# Editing an antibody Fv against a halobacterial HTH protein

The target was an HTH iclR-type domain-containing protein from Halobacteria. The site engaged by the starting antibody Fv combined exposed loops with neighboring helix and strand residues, and offered both charged and nonpolar side chains.

Target sequence: MATGMTIDETESMVELLDWFAEQPCSCATVGHIADATGWSRETVRGNLKQLMAGGYAERRYKPTGEYRLIEDPRDD

Starting Fv: VH: EVKLVESGGGLVQPGGSLKLSCATSGFTINEFGMYWVRQNSEKRLEWVAFISSKGGLTFYADIVKGRFTISRDNAKNTLYLQMSRLKSEDTAMYYCTRWQKRIKSRRDRYEYFDDWGQGTLVTVSA VL: DIQMTQTTSSLSASLGDRVTISCRASQDIENEVNWYQQKPDGTVKLLIFYASRLHSGVPSRFSGSGSGTDYSLTISNLEQEDIATYFCQQSYSEPITFGGGTKLEIL

Here is the predicted structure of the unmutated complex.
């Protein structure tokens, strides 16, 4: 569930959210996101942690380690 | 009224090439993700290729990667599938379809194929 | 990949009957399943999305249910136009995958 927390709209966060919007299923692993955006795995993990803390993303409970975007926090 | 009309299918020898087209009307093609989905002789459906709404991302099923290219022409509202090095297992009815995606909240989200063409048949035989 | 299994490949029923078509996922898909109707002429239409939500314009005699790994499409008061093959499809994880289909014939 989303808490309405404001996220840091850094360049890496904006690119991550834009990339999710273009995905068929809005799901991806850290590695896939890092490869697609060009940001390091650590940066991607930090952005996902921020999104999860706000309820905007969740870790899928699966062996693949996928993350799913629940809500784009930039939109009204 | 949304319409999708596939064309360009036919009979081709293994190793050959075909270019499929999907003429669309009733919507603006670059506002939606678009798929090619195929149905084989056993009636099994499988995805083939996807192009994102902005066109910056393309994805392919492993069995066609390197041989097929999805593209679109926004001015003509037309989706394409360029197929090369065709194999007998590529024989199928090929559908173009619109992928509807909405992610507003956990309870206001959906992802599905909302509109399909009638298909174009590709037969690959020696 | 998530496998979607429709164990019944074909069934027959009479006009006015109620039928249930089953679909099982190889893992929990959290209701992220859609149902499609393919008419004999090859036309495909979305019926149900997110396990139980009726797509716009679809008659209310169609309904969906289930959770976890087990999902169903129910058609009440069968009509002649319901002669078709029905497919489930998951959108939980890439790649998206379909069930093998269930062909419905009306006696």
């Amino acid at each position: 569930m989303a808490t309405g927390m404001t996220i840091d709209e850094t360049e890496s966060m904006v690119e991550l959210l834009d990339w999710f919007a273009e995905q068929p299923c809005s799901c991806a692993t850290v590695g896939h996101i890092a490869d697609a955006t060009g940001w390091s795995r650590e940066t991607v993990r930090g952005n996902l942690k921020q999104l999860m803390a706000g309820g905007y993303a969740e870790r899928r409970y699966k062996p693949t380690g996928e993350y799913r975007l629940i809500e784009d926090p930039r939109d009204d | 009224e949304v319409k999708l009309v596939e064309s360009g299918g036919g009979l081709v020898q293994p190793g050959g090439s075909l270019k499929l087209s999907c003429a669309t009307s009733g919507f603006t093609i670059n506002e939606f993700g678009m798929y090619w989905v195929r149905q084989n002789s056993e009636k099994r459906l499988e995805w083939v290729a996807f192009i994102s709404s902005k066109g910056g991302l393309t994805f392919y099923a492993d069995i066609v990667k390197g041989r097929f290219t999805i593209s679109r022409d926004n001015a003509k509202n037309t989706l394409y599938l360029q197929m090369s090095r065709l194999k007998s297992e590529d024989t199928a009815m090929y559908y173009c379809t619109r992928w509807q995606k909405r992610i507003k909240s956990r309870r206001d989200r959906y992802e599905y194929f909302d509109d399909w063409g009638q298909g174009t048949l590709v037969t690959v035989s020696a | 990949d998530i496998q979607m299994t429709q164990t019944t490949s074909s069934l027959s029923a009479s006009l006015g009957d109620r039928v249930t078509i089953s679909c099982r996922a190889s893992q929990d898909i959290e209701n992220e399943v859609n149902w499609y109707q393919q008419k004999p002429d090859g036309t495909v239409k979305l019926l149900i999305f997110y396990a139980s939500r009726l797509h716009s314009g679809v008659p209310s005699r169609f309904s969906g249910s289930g959770s976890g790994t087990d999902y169903s499409l129910t058609i009440s008061n069968l009509e002649q136009e319901d002669i078709a093959t029905y497919f489930c499809q998951q959108s939980y994880s890439e790649p998206i995958t379909f069930g093998g289909g269930t062909k419905l014939e009306i006696l």

At the outset, VH gathered around target Glu22 and Pro24 and extended its CDR-H3 toward Arg68 and Ile70, while VL met target Cys25, Arg60 and Glu66. Residues are numbered sequentially along each chain, not by an antibody convention. All structures and changes in binding described here came from calculation, not experiment.

## VH Leu57His

The first mutant, VH Leu57His, left predicted affinity essentially unchanged. Histidine lay against target Glu22 as leucine had, suggesting that this CDR-H2 contact did not require an aliphatic side chain. The starting design remained the current lead.

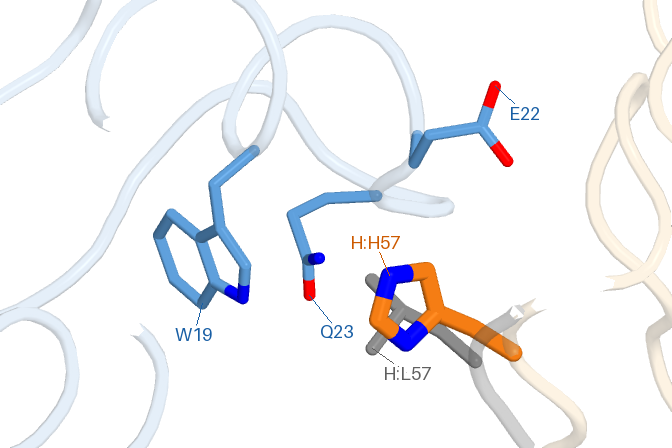
VH Leu57His near target Trp19, Glu22 and Gln23, with the old side chain gray, the new one orange and target residues blue. Throughout, dashed lines are the polar contacts of just the one model drawn; a bond that most other predictions lack is treated as absent in the text.

## VH Ser53Asp and Gly55Arg

Together, VH Ser53Asp and Gly55Arg gave a predicted gain, and both were carried forward. The original residues had only grazed target Glu22. Arg55 now rested against it, forming a salt bridge and a hydrogen bond from its own backbone, whereas Asp53 brought a like charge close. The new attraction plausibly outweighed the repulsion, although neither edit was tested alone.

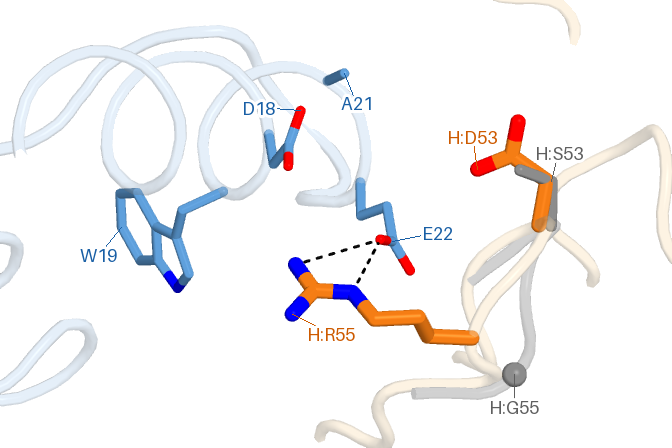
VH Gly55Arg and Ser53Asp with target Asp18, Trp19, Ala21 and Glu22, the old binder overlaid on the new pose.

## VH Arg106Pro

Predicted affinity fell sharply with VH Arg106Pro. In the current lead, this CDR-H3 arginine paired with target Glu58 and contacted Ile70, despite lying near Arg68. Proline removes the charge and restricts the backbone, either of which might have mattered, but the mutant could not be placed reliably on the target.

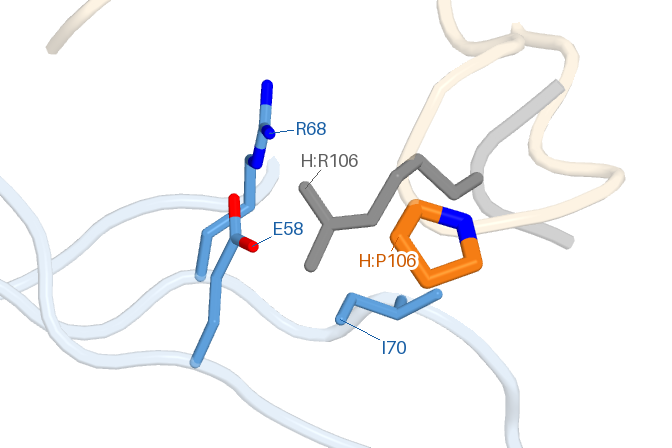
VH Arg106Pro beside target Glu58, Arg68 and Ile70.

## VH Lys104Asn and VL Ser93Ile

The combination of VH Lys104Asn and VL Ser93Ile was strongly disfavored by the calculation. The lysine had skimmed target Ile70 and Glu71, and the serine had hydrogen-bonded to target Glu66. No dependable model of the new complex emerged, so contacts could not explain the loss.

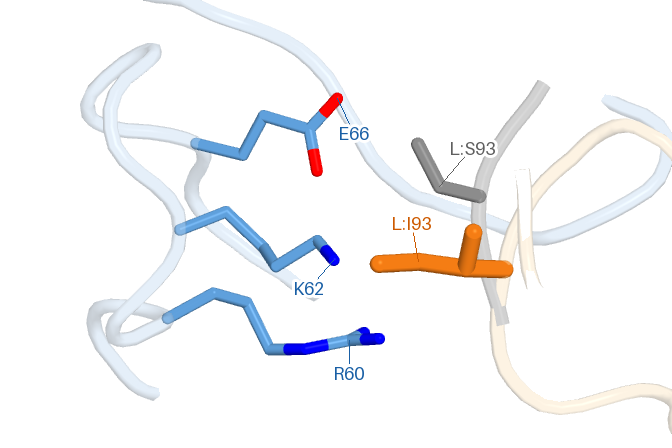
VL Ser93Ile with target Arg60, Lys62 and Glu66.

## VH Tyr35Gly, Phe50Arg and Ile103Arg

A large predicted loss followed VH Tyr35Gly, Phe50Arg and Ile103Arg. Phe50 had rested on target Pro24, with Tyr35 at its margin, while Ile103 had met target Ile70. Trading nonpolar surface for two charges and a glycine may have suited these patches poorly, but the mutant's placement was too uncertain to tell.

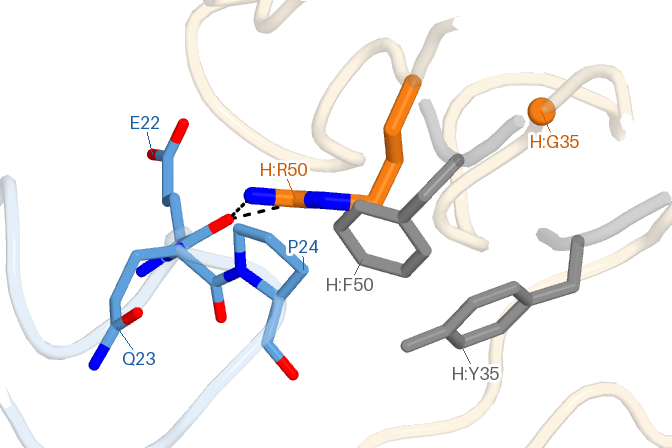
VH Phe50Arg and Tyr35Gly near target Glu22, Gln23 and Pro24.

## VH Arg109Pro

VH Arg109Pro was predicted to weaken binding. Arginine had lain against target Arg68, despite their like charges, and hydrogen-bonded to the backbone of target Leu69. Proline made only marginal contact with Arg68. In this setting, relief from repulsion apparently did not repay the lost interactions.

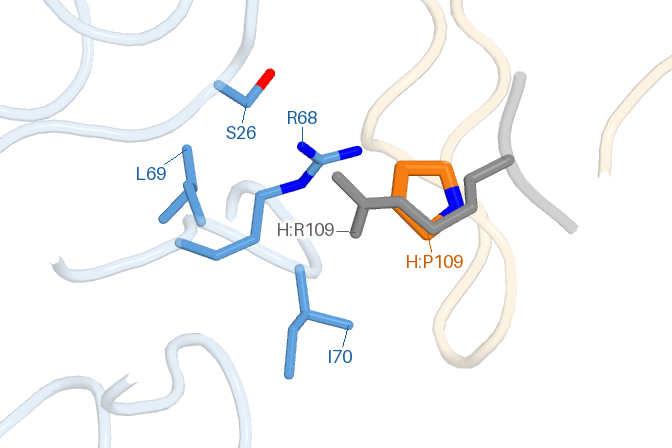
VH Arg109Pro among target Ser26, Arg68, Leu69 and Ile70.

## VH Trp99Tyr and Arg106Met with VL Glu30Tyr

The mutant carrying VH Trp99Tyr, VH Arg106Met and VL Glu30Tyr was expected to reduce affinity. Tyr99 preserved tryptophan's packing and hydrogen bond at target Pro24, and Tyr30 added only glancing contacts. Met106 still met target Ile70 but could not form the salt bridge to Glu58. That was one possible cause among several, since contacts also shifted elsewhere.

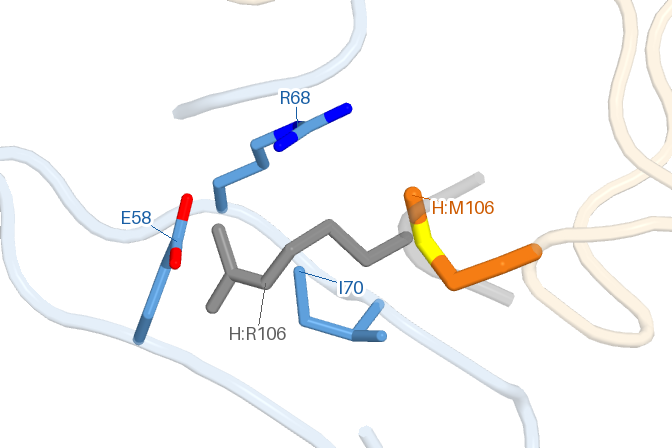
VH Arg106Met with target Glu58, Arg68 and Ile70.

## VH Arg106Phe

The single edit VH Arg106Phe produced a predicted loss. Like methionine, phenylalanine retained contact with target Ile70 and gave up the salt bridge to Glu58. All three uncharged replacements had appeared in disfavored mutants, suggesting that this position benefited from arginine's polar end as well as its packing.

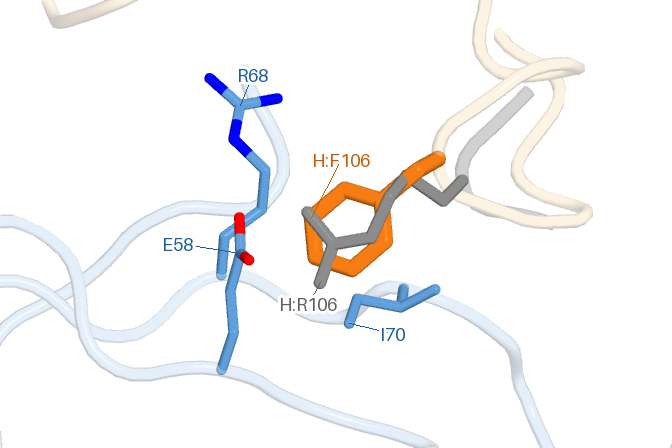
VH Arg106Phe near target Glu58, Arg68 and Ile70.

## VH Lys104Asn and Glu111Ala with VL Glu94Leu

Predicted affinity rose greatly with VH Lys104Asn, VH Glu111Ala and VL Glu94Leu, and this mutant became the current lead. VL Glu94 had contacted target Pro24 and Cys25, hydrogen-bonding to the latter's backbone. Leucine surrendered that bond but extended the packing to target Trp19 and His32. The two VH positions made little contact before or after, while VH Arg55 gained a salt bridge to target Asp18.

Removing two carboxylates near a largely nonpolar patch may have lowered the cost of shedding water there, although the edits' separate contributions were unresolved.

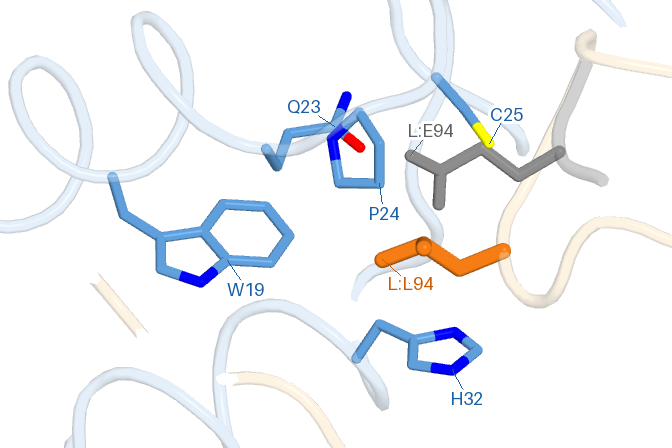
VL Glu94Leu among target Trp19, Gln23, Pro24, Cys25 and His32.

## VL Ile96Leu

VL Ile96Leu was predicted to weaken binding greatly. Isoleucine had only brushed target Cys25, and leucine did little more at Pro24 and Cys25. Elsewhere, VH Trp99 lost its hydrogen bond to the target Pro24 backbone as VH Tyr35 gained one. Altered branching may have disturbed the neighbors, but direct contacts did not explain so large an effect.

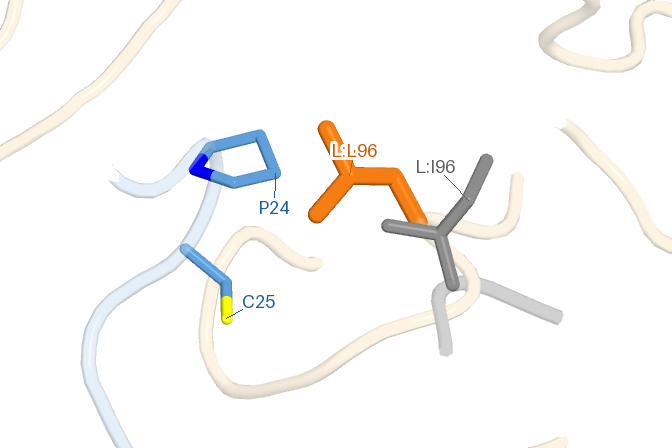
VL Ile96Leu beside target Pro24 and Cys25.

## VH Phe59Val and VL Ser93Asp

The calculation strongly disfavored VH Phe59Val with VL Ser93Asp. Phenylalanine had covered target Trp19, Gln23 and Pro24, whereas the smaller valine made no lasting contact. Aspartate gained a salt bridge to target Arg60 but replaced serine's hydrogen bond to Glu66 with a close approach of like charges. Either the lost aromatic surface or the repulsion could have contributed.

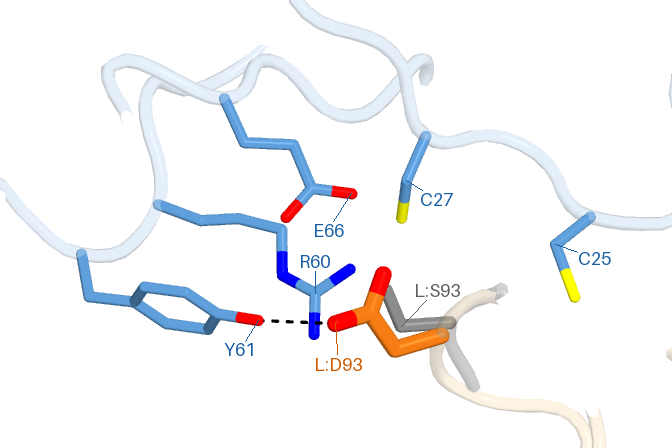
VL Ser93Asp with target Cys25, Cys27, Arg60, Tyr61 and Glu66, the old binder overlaid on the new pose.

## VL Ser93Ile

On its own, VL Ser93Ile was expected to enhance affinity, and it was retained. Serine's hydrogen bond to target Glu66 gave way to packing against Cys27, Ala28, His32 and Glu66, a broader contact that probably repaid the lost bond. Both edits of the earlier, strongly disfavored pairing with VH Lys104Asn were now in the current lead, so their effect evidently depended on the surrounding sequence.

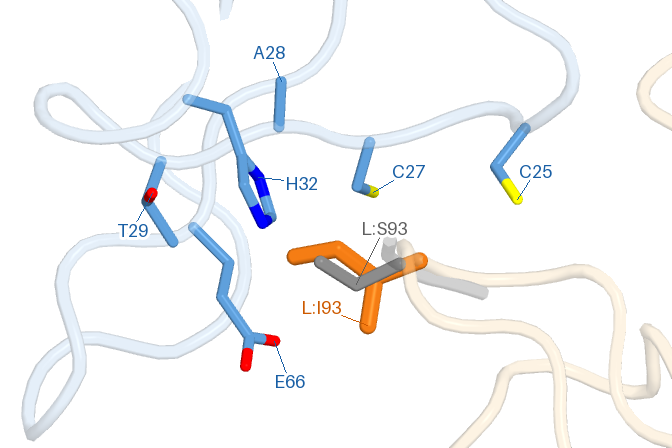
VL Ser93Ile among target Cys25, Cys27, Ala28, Thr29, His32 and Glu66.

## VH Tyr35Pro

VH Tyr35Pro made no appreciable difference to predicted affinity and was not kept. Tyrosine's contact with target Pro24 disappeared, and proline supplied none in its place. VL Ile96 gained contact with Pro24, perhaps compensating.

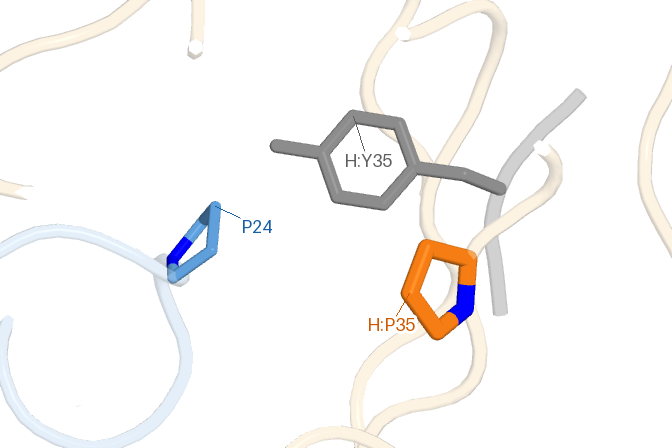
VH Tyr35Pro near target Pro24.

## VH Tyr35Leu and Arg109Pro

VH Tyr35Leu with VH Arg109Pro was favored by the calculation, and both entered the current lead. Leu35 gave up tyrosine's contact with target Pro24. Pro109 removed the like charge beside target Arg68 and, this time, packed against both Arg68 and Ser26. Nearby, the VH Ile103 backbone hydrogen-bonded to target Arg68, while VH Asn104 bonded to the target Phe20 backbone and met Leu69.

Because Arg109Pro had been disfavored earlier, the intervening edits or Leu35 may have allowed a CDR-H3 arrangement that suited proline.

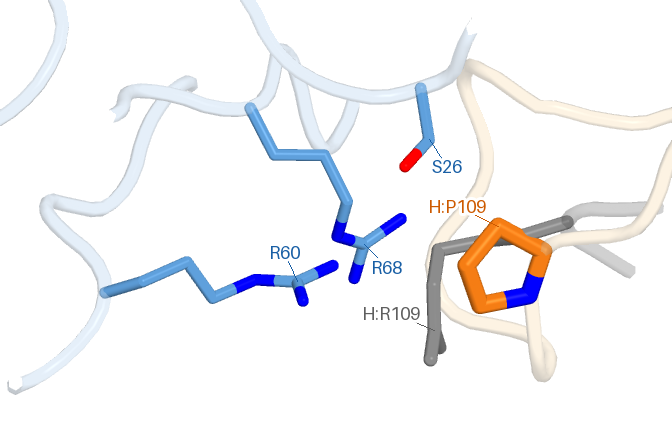
VH Arg109Pro with target Ser26, Arg60 and Arg68.

## VH Phe50Leu and VL Tyr92Pro

Combining VH Phe50Leu with VL Tyr92Pro caused a large predicted loss. Leucine still contacted target Pro24. Proline kept the main-chain pairing with target Ser26 and Cys27 but lost tyrosine's packing against Cys27 and Glu66 and its hydrogen bond to Glu66. Two CDR-H3 backbone bonds to the target also disappeared, suggesting a disturbance beyond the two missing rings.

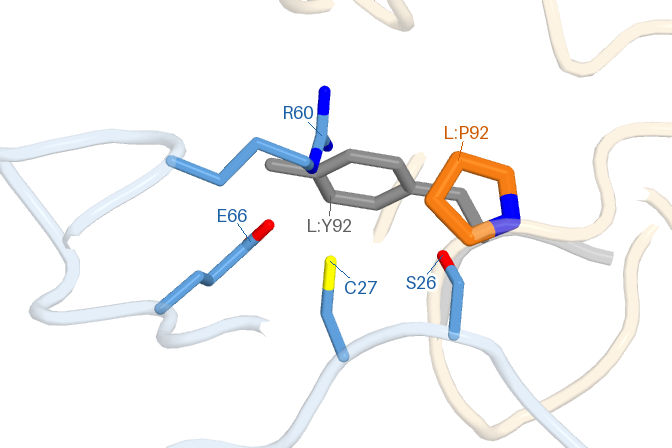
VL Tyr92Pro beside target Ser26, Cys27, Arg60 and Glu66.

## VL Tyr92Phe

Predicted affinity held about level with VL Tyr92Phe, leaving the current lead in place. Phenylalanine lost the hydrogen bond to target Glu66 but still lay against Cys27 and Glu66, and met Tyr61 instead of Arg60. The hydroxyl therefore appeared dispensable.

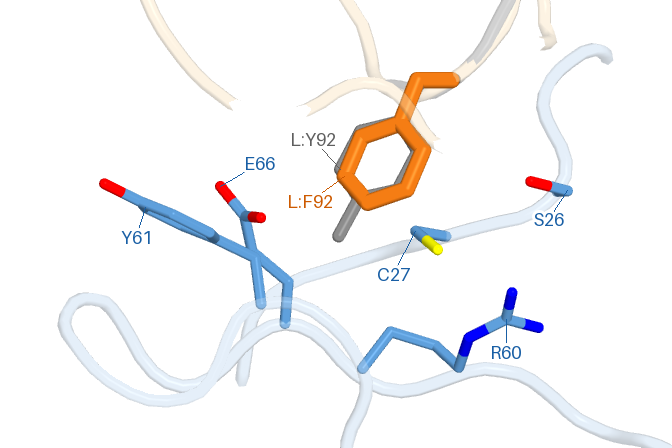
VL Tyr92Phe with target Ser26, Cys27, Arg60, Tyr61 and Glu66.

## VL Asp28Ser and Leu94Arg

VL Asp28Ser with VL Leu94Arg was neutral in the calculation and was not adopted. Neither residue at VL position 28 engaged the target consistently. Arg94 lost leucine's contact with target Cys25, kept Pro24, and engaged His32 through packing and a bond from its own backbone. Arginine's long aliphatic stem may have partly substituted for leucine.

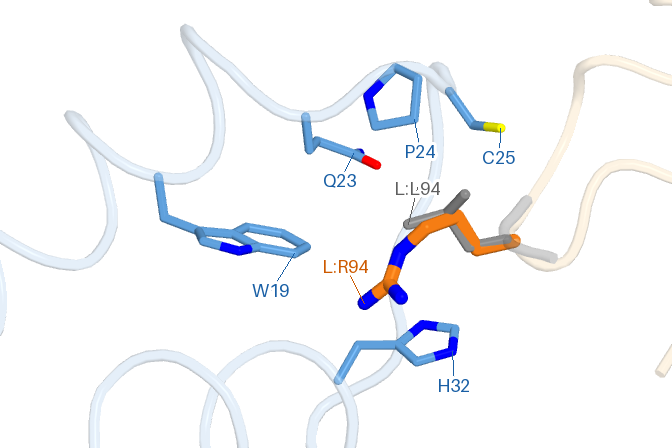
VL Leu94Arg among target Trp19, Gln23, Pro24, Cys25 and His32.

## VH Phe50Lys and Ser52Gly with VL Tyr92Gln

With VH Phe50Lys, VH Ser52Gly and VL Tyr92Gln, predicted affinity fell. Lys50 maintained contact with target Pro24 and bonded to the Glu22 backbone, but Glu22 lost its hydrogen bond from VH Ser52 and its salt bridge with VH Arg55. Gln92 preserved the backbone bonds while losing contact with target Arg60 and Glu66. New backbone bonds from CDR-H2 apparently did not offset these losses, though no single edit could be blamed.

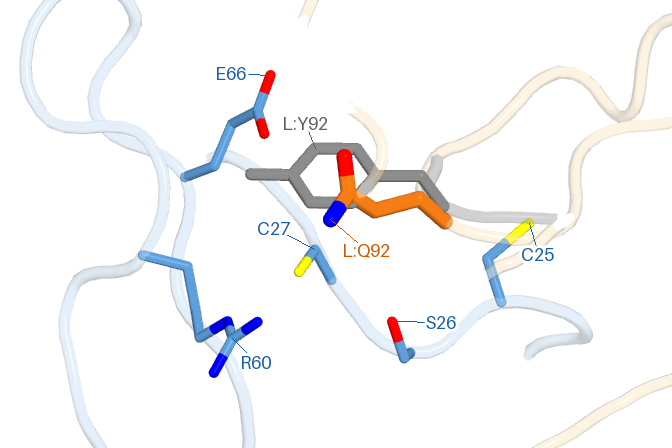
VL Tyr92Gln near target Cys25, Ser26, Cys27, Arg60 and Glu66.

## The resulting design and the target's preferences

The best design overall was the mutant that introduced VH Tyr35Leu and Arg109Pro. It also carried VH Ser53Asp, Gly55Arg, Lys104Asn and Glu111Ala, together with VL Ser93Ile and Glu94Leu. Its interface was modelled with confidence, and its predicted gain over the start was large.

Final Fv: VH: EVKLVESGGGLVQPGGSLKLSCATSGFTINEFGMLWVRQNSEKRLEWVAFISDKRGLTFYADIVKGRFTISRDNAKNTLYLQMSRLKSEDTAMYYCTRWQKRINSRRDPYAYFDDWGQGTLVTVSA VL: DIQMTQTTSSLSASLGDRVTISCRASQDIENEVNWYQQKPDGTVKLLIFYASRLHSGVPSRFSGSGSGTDYSLTISNLEQEDIATYFCQQSYILPITFGGGTKLEIL

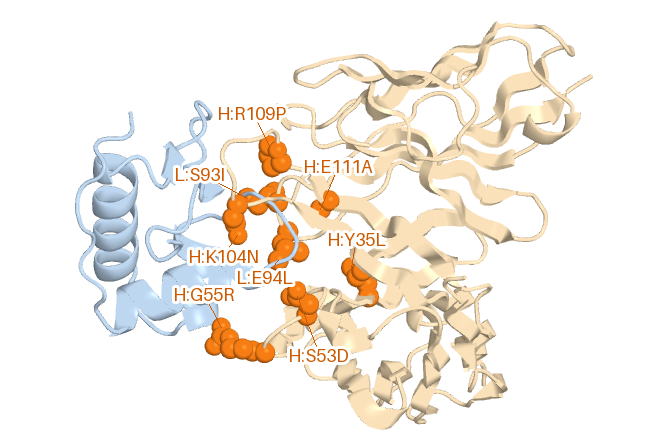
The whole final complex, with the target pale blue, the binder pale orange and side chains that differ from the start as orange spheres.

The predictions favored nonpolar cover for the target surface from Trp19 to His32. Aromatic VH Phe50, Phe59 and Trp99 surrounded target Pro24, while CDR-L3 supplied an aromatic ring at VL 92, isoleucine at 93 and leucine at 94, where arginine was also tolerated. Main-chain hydrogen bonds joined VL 91 and 92 to target Ser26 and Cys27.

Around this center, the favored design paired complementary polar groups. VH Ser52 and Arg55 held target Glu22, and VL Glu30 and Glu32 met target Arg60. VH Arg106 lay on target Ile70 with an acidic partner, initially Glu58 and finally Glu71.

The calculation disfavored mutants that replaced VH Arg106, changed VL Ile96 to leucine, or removed the rings at VH 50, VH 59 or VL 92, although those rings were removed only alongside other edits. VH 35 and 57 were more permissive. Proline at VH 109 and isoleucine at VL 93 were favored only after other positions had changed, so the predictions supported them as parts of this particular combination.